User: The target is a GNAT family N-acetyltransferase from Actinomycetes, possibly just one domain of it: MEPVEINAGTWYLRALRADDRVDDRPALADLGEHRADYVSALAAQWDSDALYSWAVCEPTTGELLAEVTLDPATRTVTTRARPGHEQAGQTGADAVQRFAAAMLG

The starting binder is a nanobody, numbered sequentially along its chain: QVQLVESGGGSVQAGGSLRLSCAASGNTSSISTMGWFRQAPGKEREGVAALLKVGGKAYYADSVKGRFTVSLDNAKNTVYLQMNSLKPEDTALYYCAATRFFLFGGGDYPDEYNYWGQGTQVTVSA

The two are predicted to dock like this:
């Protein structure tokens, strides 16, 4: 499906991006994610409904603080937070769990 | 951004039908939810219907369930509100609204929406 954004109060959730205006790859490197094609692979997985993924973003800067993924087949939610941003990761995971309940039943 | 233009309002006798249209223009690919609201004189703006673009799930106010239907034409970026079995109580200014955010509830709170149309009047006479 097309990616959806989520308002999580203090933070917002958007699809991961690696384009001229927003590039999440430096923040992903903080999470230990270094694959060059990672963001494009996530976009393809949104399109195929294989895996849903979000950047949990600081609203002033748009910076990725944490990554949250949802496997729609298992309803498993997984979170990776940058150091010091564990609350953003947890808040994002809670929002994604509510999304899964609303959309997947 | 996003501009919303309503049309299709008018006057009709009780029991009649109208179809409202809301054409969206601008960055419409960012829209996740579209909703219809109404405001009668001296009353607060209330949610009527909402439609998630992804999955096509629709929500309705209890007062309009079974009489009103919301639908989307993705090719035209246009949402419709088919209003059947109209009552004098349906008389109001009808607004289209949109947001980029996924809404967990029925989409019936006005502050959940970022973009608004100018409204179209619906008048139902006894």
């Amino acid at each position: 499906m097309e990616p959806v954004e989520i308002n999580a109060g203090t933070w917002y959730l958007r699809a991961l991006r690696a384009d001229d205006r927003v590039d999440d790859r430096p923040a992903l490197a903080d999470l230990g994610e270094h694959r060059a094609d990672y963001v494009s692979a996530l976009a393809a997985q949104w399109d195929s409904d294989a895996l849903y993924s979000w950047a949990v973003c600081e609203p002033t800067t748009g910076e990725l603080l944490a990554e949250v993924t949802l496997d729609p087949a298992t309803r498993t939610v997984t979170t990776r937070a940058r150091p010091g941003h564990e609350q953003a990761g947890q808040t994002g995971a809670d929002a994604v769990q509510r999304f899964a309940a609303a959309m997947l039943g | 951004q996003v501009q919303l233009v309503e049309s299709g309002g008018g006057s009709v006798q009780a029991g009649g039908s109208l179809r409202l249209s809301c054409a969206a223009s601008g960055n419409t690919s960012s829209i996740s939810t579209m909703g219809w609201f109404r405001q009668a004189p001296g009353k607060e703006r209330e949610g009527v219907a909402a439609l998630l673009k992804v999955g096509g799930k629709a929500y309705y106010a209890d007062s309009v369930k079974g009489r009103f239907t919301v639908s989307l034409d993705n090719a035209k970026n246009t949402v419709y509100l088919q209003m059947n079995s109209l009552k004098p109580e349906d008389t109001a200014l009808y607004y289209c609204a949109a947001t980029r955010f996924f809404l967990f509830g029925g989409g019936d709170y006005p502050d959940e929406y970022n973009y608004w149309g100018q409204g179209t009047q619906v008048t139902v006479s006894a």

Where is the site?

Model: It combines the target's N-terminal stretch, from the Met1 to Glu5 loop into strand residues Ile6, Asn7 and Tyr12, with a helical face made of Ala95, Arg98, Phe99, Ala102 and Met103. All structures and outcomes here are computed, not measured, with each effect drawn from comparing predicted interfaces. Each mutant is judged against the reference, the best design so far.

User: What does F102L do in the binder's CDR3?

Model: This mutant is expected to be a weaker binder than the starting design, which remains the reference. Neither has a reliable placement on the target, so contacts cannot explain the difference.

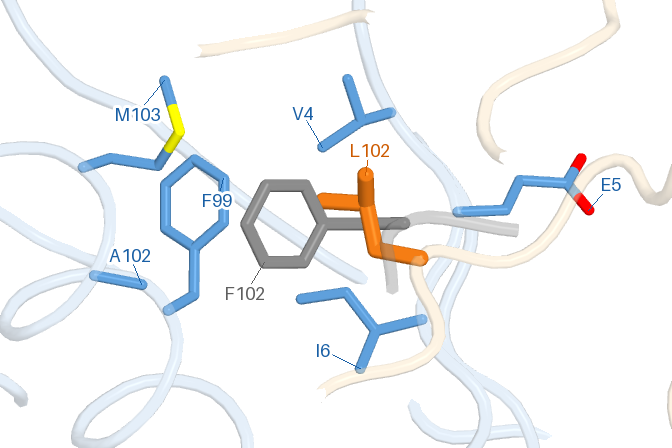
F102L near target Val4, Glu5, Ile6, Phe99, Ala102 and Met103, with the old side chain gray, the new one orange and target residues blue. The close-ups each come from a single predicted structure, whose polar contacts are dashed; only those that persist from model to model count as bonds in the text.

User: And F101I, next door?

Model: Weaker binding is predicted here too, so it is dropped. The model again settles on no convincing complex, which leaves little to learn about the side chain itself.

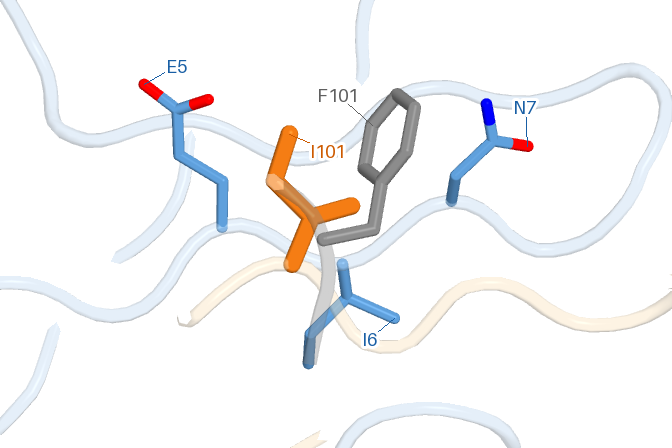
F101I with target Glu5, Ile6 and Asn7.

User: What about S30R+G55I, in CDR1 and CDR2?

Model: The pair is expected to make a stronger binder and becomes the reference. A well-defined complex now appears, with the binder's Arg30 forming a salt bridge to target Glu5 and its Ile55 resting against target Ala102 and Met103. A positive charge suits the acidic N-terminus, and a hydrophobic side chain suits the helix. Since they arrive together, neither substitution can take sole credit.

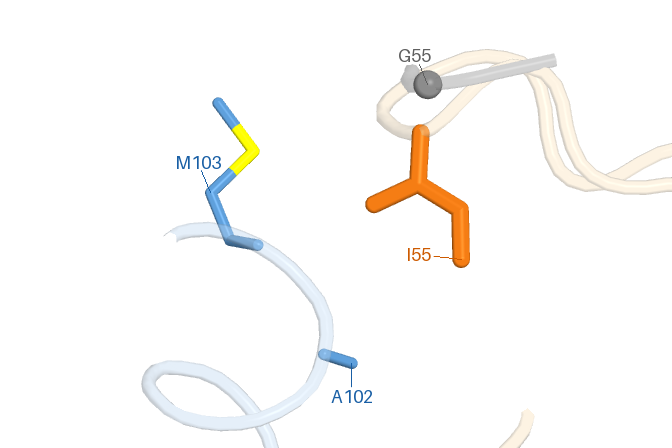
G55I with target Ala102 and Met103, the old binder overlaid on the new pose.

User: How does F102L fare on this background?

Model: It is expected to be a weaker binder and is not kept. The binder's Phe102 lies against target Phe99 and Ala102, with a backbone hydrogen bond to Glu5. Leucine keeps Phe99 and that bond, adding Val4 and backbone bonding to Asn7, but loses Ala102. Binder Phe101 gains target Tyr12, while Ile55 and Phe104 lose target Met103 and Ala95, respectively. The smaller side chain seems to loosen the hold on the helix.

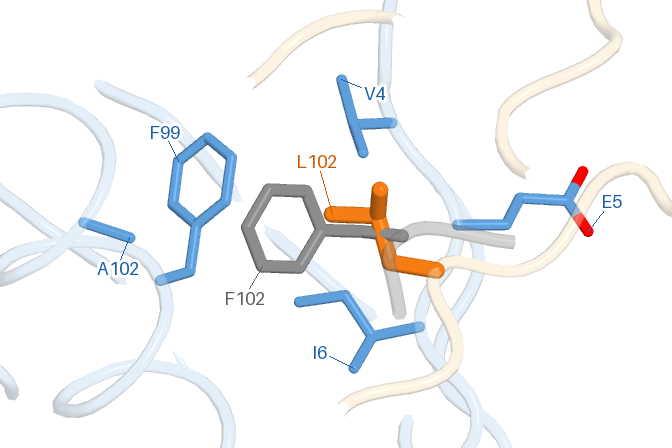
F102L with target Val4, Glu5, Ile6, Phe99 and Ala102.

User: And F101I on the same background?

Model: Now it is expected to be a stronger binder, and it joins the reference. The binder's Phe101 touches target Glu5, Ile6 and Asn7, whereas isoleucine trades Asn7 for Tyr12. Binder Arg30 also gains target Pro3, though Phe104 loses target Ala95. A compact aliphatic side chain may fit better along these strands. The reversal shows that a substitution's predicted effect depends on the rest of the design.

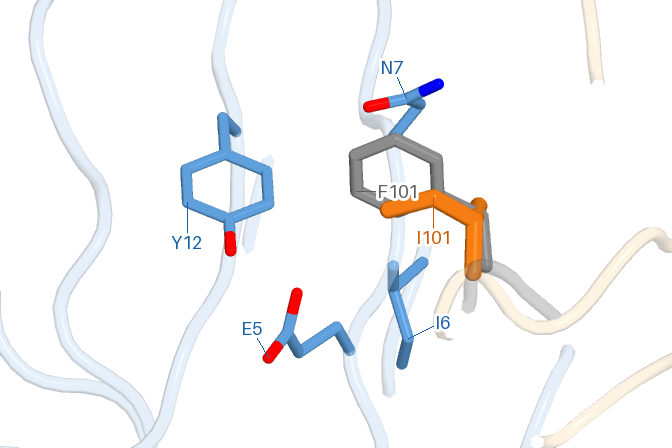
F101I with target Glu5, Ile6, Asn7 and Tyr12.

User: What happens with R30F+F104Y?

Model: A much weaker binder is expected, and both are discarded. In the current reference, the binder's Arg30 pairs with target Glu2 and touches Pro3, while its Phe104 sits against target Ile6, Arg98 and Phe99. The mutant has no dependable placement. Losing the charge or adding a hydroxyl to a largely nonpolar contact could each be responsible.

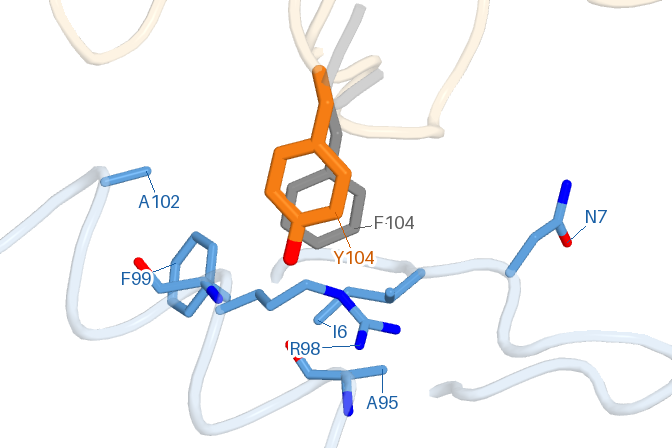
F104Y with target Ile6, Asn7, Ala95, Arg98, Phe99 and Ala102, the mutant overlaid on the earlier design's pose.

User: What does S32G do in CDR1?

Model: Predicted binding is far weaker, so serine stays. The binder's Ser32 only grazes target Val4, yet with glycine the complex becomes uncertain. So faint a contact does not explain this; serine may instead help hold the loop's shape.

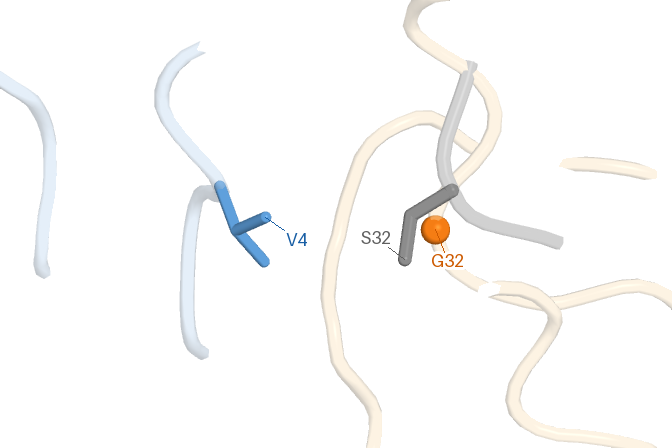
S32G with target Val4.

User: How about R100F in CDR3?

Model: This is expected to be a much weaker binder, and the reference stands. The binder's Arg100 lies along target Glu5 and forms a salt bridge with it, while phenylalanine hardly reaches it. Binder Ile101 gains target Asn7 but loses Glu5, and Arg30 loses target Pro3. An uncharged ring offers a carboxylate little, which probably accounts for the drop.

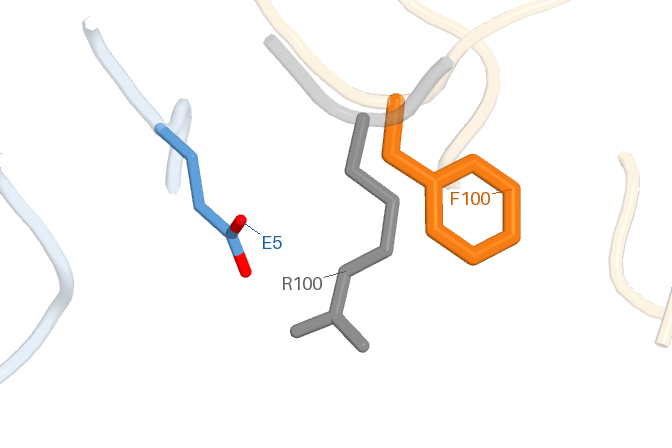
R100F with target Glu5.

User: And I55W in CDR2?

Model: Tryptophan is expected to make a far weaker binder and is rejected. The binder's Ile55 nestles against target Ala102 and Met103, but the mutant cannot be placed with confidence. The indole may be too bulky for that spot on the helix.

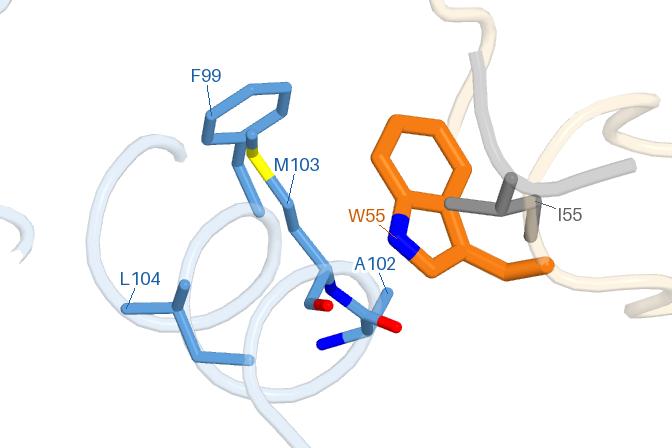
I55W with target Phe99, Ala102, Met103 and Leu104.

User: What comes of I101L?

Model: Binding is expected to be about the same, so the reference keeps isoleucine. Leucine retains target Glu5 and Tyr12 and exchanges Ile6 for Asn7. Binder Val54 gains target Met103, and binder Phe102 gains target Ile6 while losing Ala102. These shifts apparently balance, suggesting that either aliphatic shape serves.

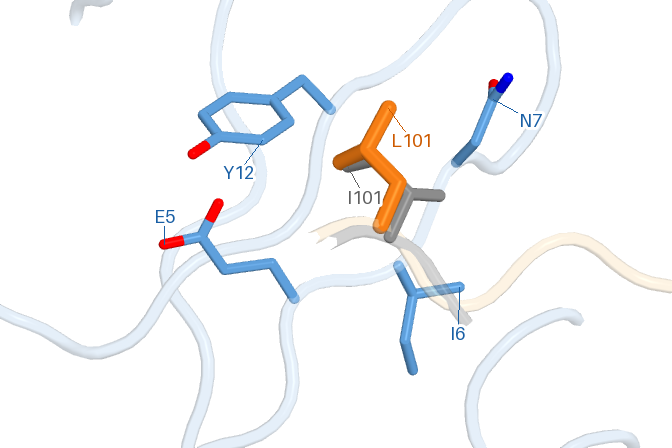
I101L with target Glu5, Ile6, Asn7 and Tyr12.

User: What does S32R do?

Model: The prediction is a much weaker binder, which is set aside. Binder Ser32's light touch on target Val4 gives way to an unresolved complex. Although the target is acidic nearby, arginine may lack room here or disturb the loop.

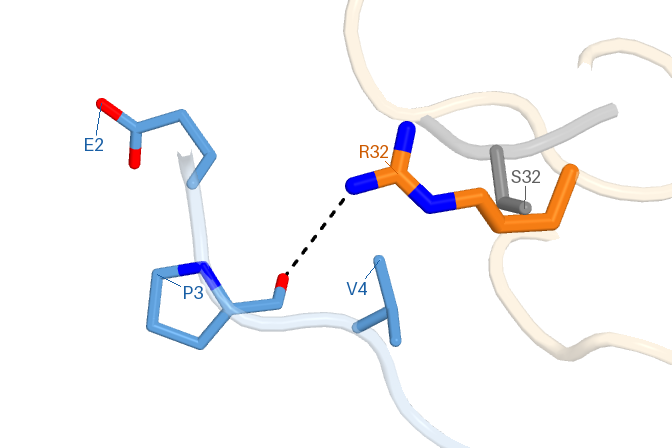
S32R with target Glu2, Pro3 and Val4.

User: And S32P?

Model: It too is expected to bind far more weakly, so Ser32 remains in the binder. No reliable arrangement emerges. With glycine, arginine and proline all faring badly, serine's size, hydroxyl or backbone preferences likely matter more than its slight contact with target Val4.

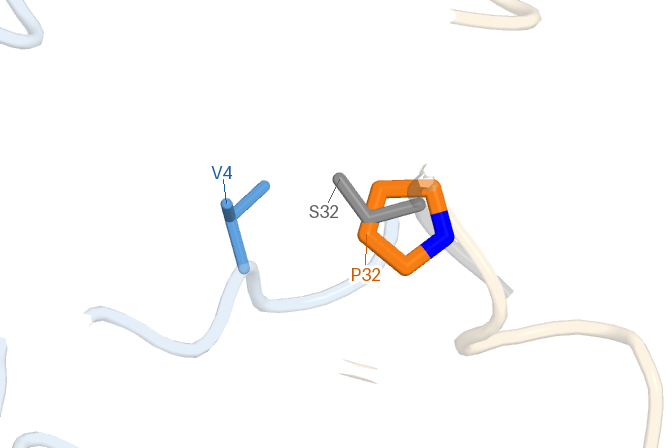
S32P with target Val4, the mutant overlaid on the earlier design's pose.

User: How does I55F compare?

Model: A far weaker binder is expected, leaving the reference unchanged. Isoleucine's fit against target Ala102 and Met103 is replaced by an uncertain complex. Both aromatics give this result, so hydrophobicity alone seems insufficient, and size or shape probably counts.

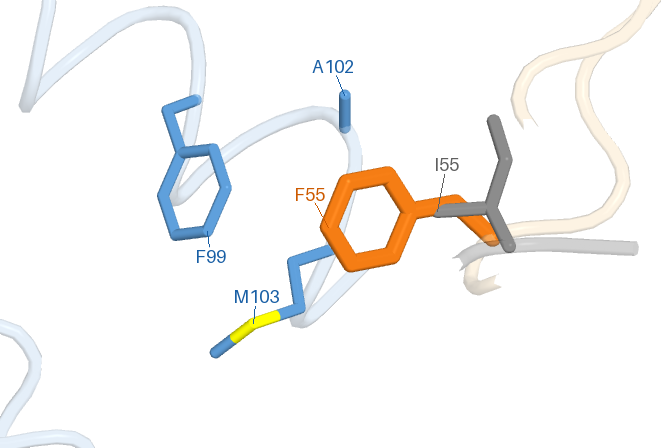
I55F with target Phe99, Ala102 and Met103.

User: What about R30G?

Model: This mutant is expected to be a much weaker binder and is not carried forward. Glycine can supply neither the salt bridge to target Glu2 nor the contact with Pro3, and the model no longer places the binder reliably. This isolates binder Arg30 as important, probably through its charge and reach, though added loop flexibility could contribute.

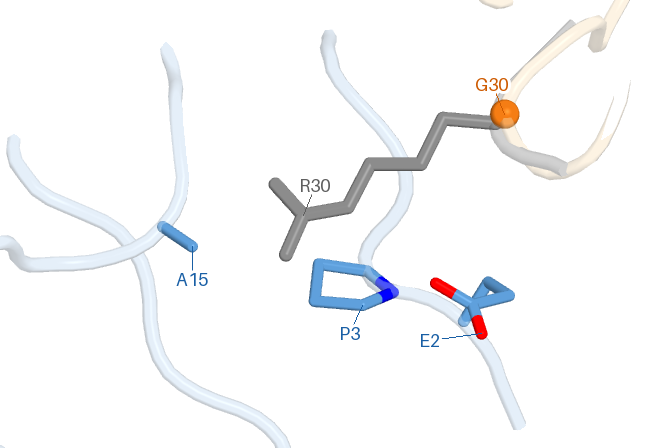
R30G with target Glu2, Pro3 and Ala15.

User: And S29R, beside it?

Model: A stronger binder is expected, making this the new reference. The binder's Ser29 already touches target Glu2, and arginine keeps that contact while adding a salt bridge. Binder Ile101 also picks up target Asn7. More positive charge beside the acidic N-terminus plausibly secures CDR1.

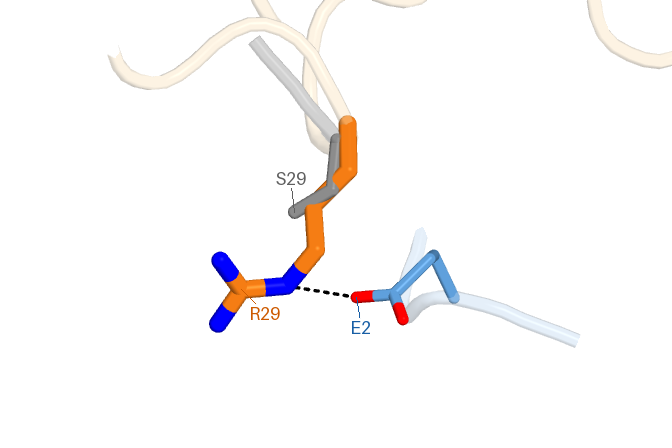
S29R with target Glu2.

User: What does F102L do with Arg29 in place?

Model: It is expected to be a far weaker binder, so phenylalanine stays. The binder's Phe102 now contacts target Val4, Phe99 and Ala102 and keeps its backbone bond to Glu5. With leucine, no trustworthy complex forms. The ring appears to link the N-terminal stretch to the helix in a way leucine cannot.

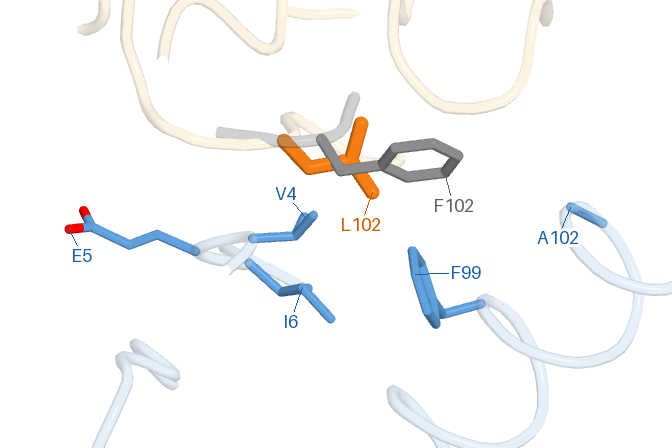
F102L with target Val4, Glu5, Ile6, Phe99 and Ala102.

User: How about L103Y in CDR3?

Model: Weaker binding is predicted, and it is not adopted. The binder's Leu103 has no consistent target contact, whereas tyrosine reaches Asn7. Binder Phe102 gains target Ile6 and a backbone bond to Asn7, and Arg30 lies closer against target Glu2. However, Phe102 loses target Val4 and Ala102, and binder Ile101 loses target Glu5. The new contacts seem to come at the cost of Phe102's better seating.

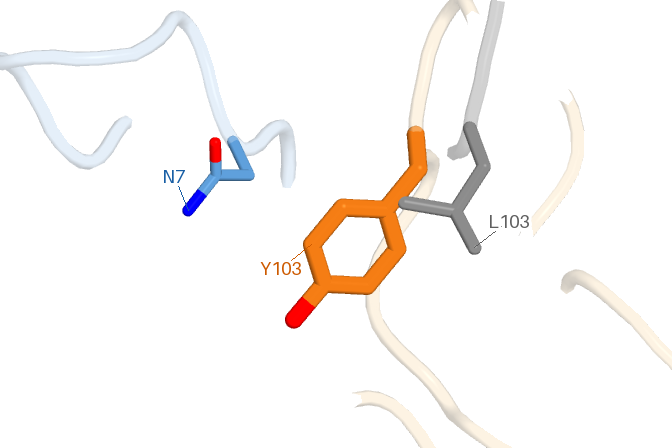
L103Y with target Asn7.

User: And F102M?

Model: Methionine is expected to give a much weaker binder, so the reference holds. Binder Phe102's contacts with target Val4, Glu5, Phe99 and Ala102 give way to an ill-defined complex. Like leucine, methionine is hydrophobic but has no broad, rigid ring, which may be what this position needs.

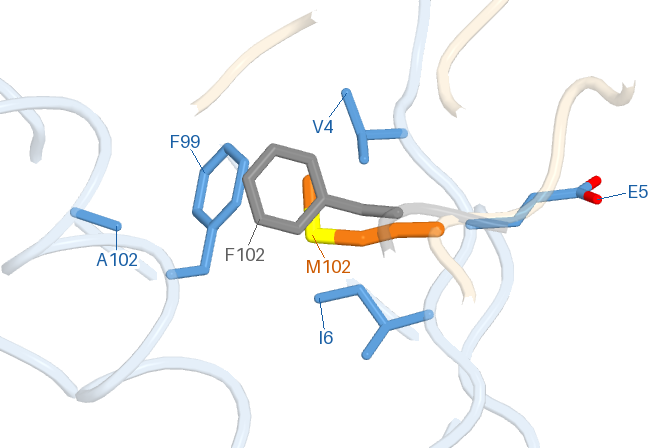
F102M with target Val4, Glu5, Ile6, Phe99 and Ala102.

User: What does L52N do in CDR2?

Model: This mutant is expected to be a stronger binder and becomes the reference. Neither leucine nor asparagine at binder position 52 makes a lasting target contact, and the only contact change is that binder Ile101 loses target Glu5. The contacts do not explain the gain, though an effect on CDR2's shape is possible.

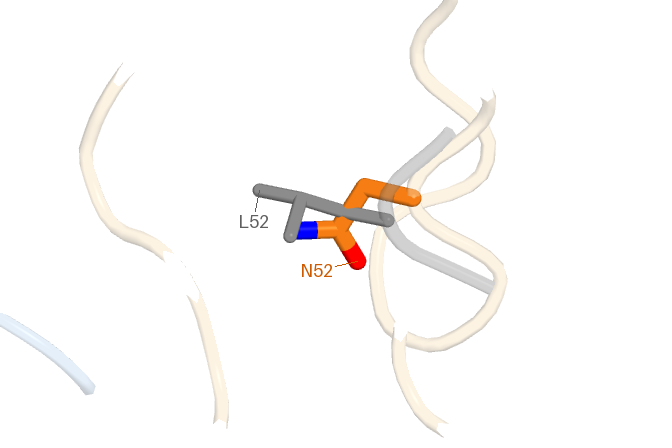
L52N, with no target residue close enough to be drawn.

User: Which design is best overall?

Model: The one carrying S29R+S30R+L52N+G55I+F101I. It has a confidently modelled interface and is expected to be a far stronger binder than the start.

Its sequence is: QVQLVESGGGSVQAGGSLRLSCAASGNTRRISTMGWFRQAPGKEREGVAALNKVIGKAYYADSVKGRFTVSLDNAKNTVYLQMNSLKPEDTALYYCAATRIFLFGGGDYPDEYNYWGQGTQVTVSA

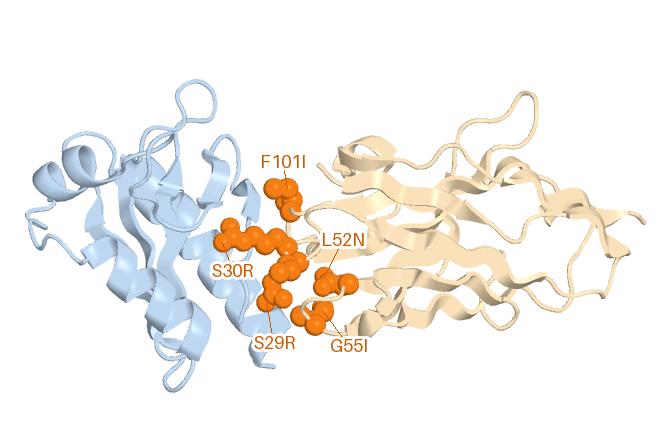
The whole final complex, with the target pale blue, the binder pale orange and the side chains that differ from the start as orange spheres.

User: So what does this target want from a binder?

Model: The predictions favor positive charge at the acidic N-terminus: binder Arg29 and Arg30 pair with target Glu2, and Arg100 with target Glu5. They also favor an aromatic ring at binder position 102, where phenylalanine spans target Val4, Phe99 and Ala102 while its backbone bonds to Glu5.

Around that, they favor moderately sized aliphatic side chains: isoleucine at binder position 55 against target Met103, and isoleucine or leucine at 101 near target Asn7 and Tyr12. Binder Val54 covers target Val4 and Phe99, and binder Phe104 covers target Ile6, Arg98 and Phe99, though neither is varied alone. The binder's Ser32 and Asn52 are preferred despite making little or no contact.

In the binder, the predictions argue against removing the arginine at 30 or 100, placing aromatics at 55, using leucine or methionine at 102 or tyrosine at 103, and replacing Ser32 with glycine, arginine or proline.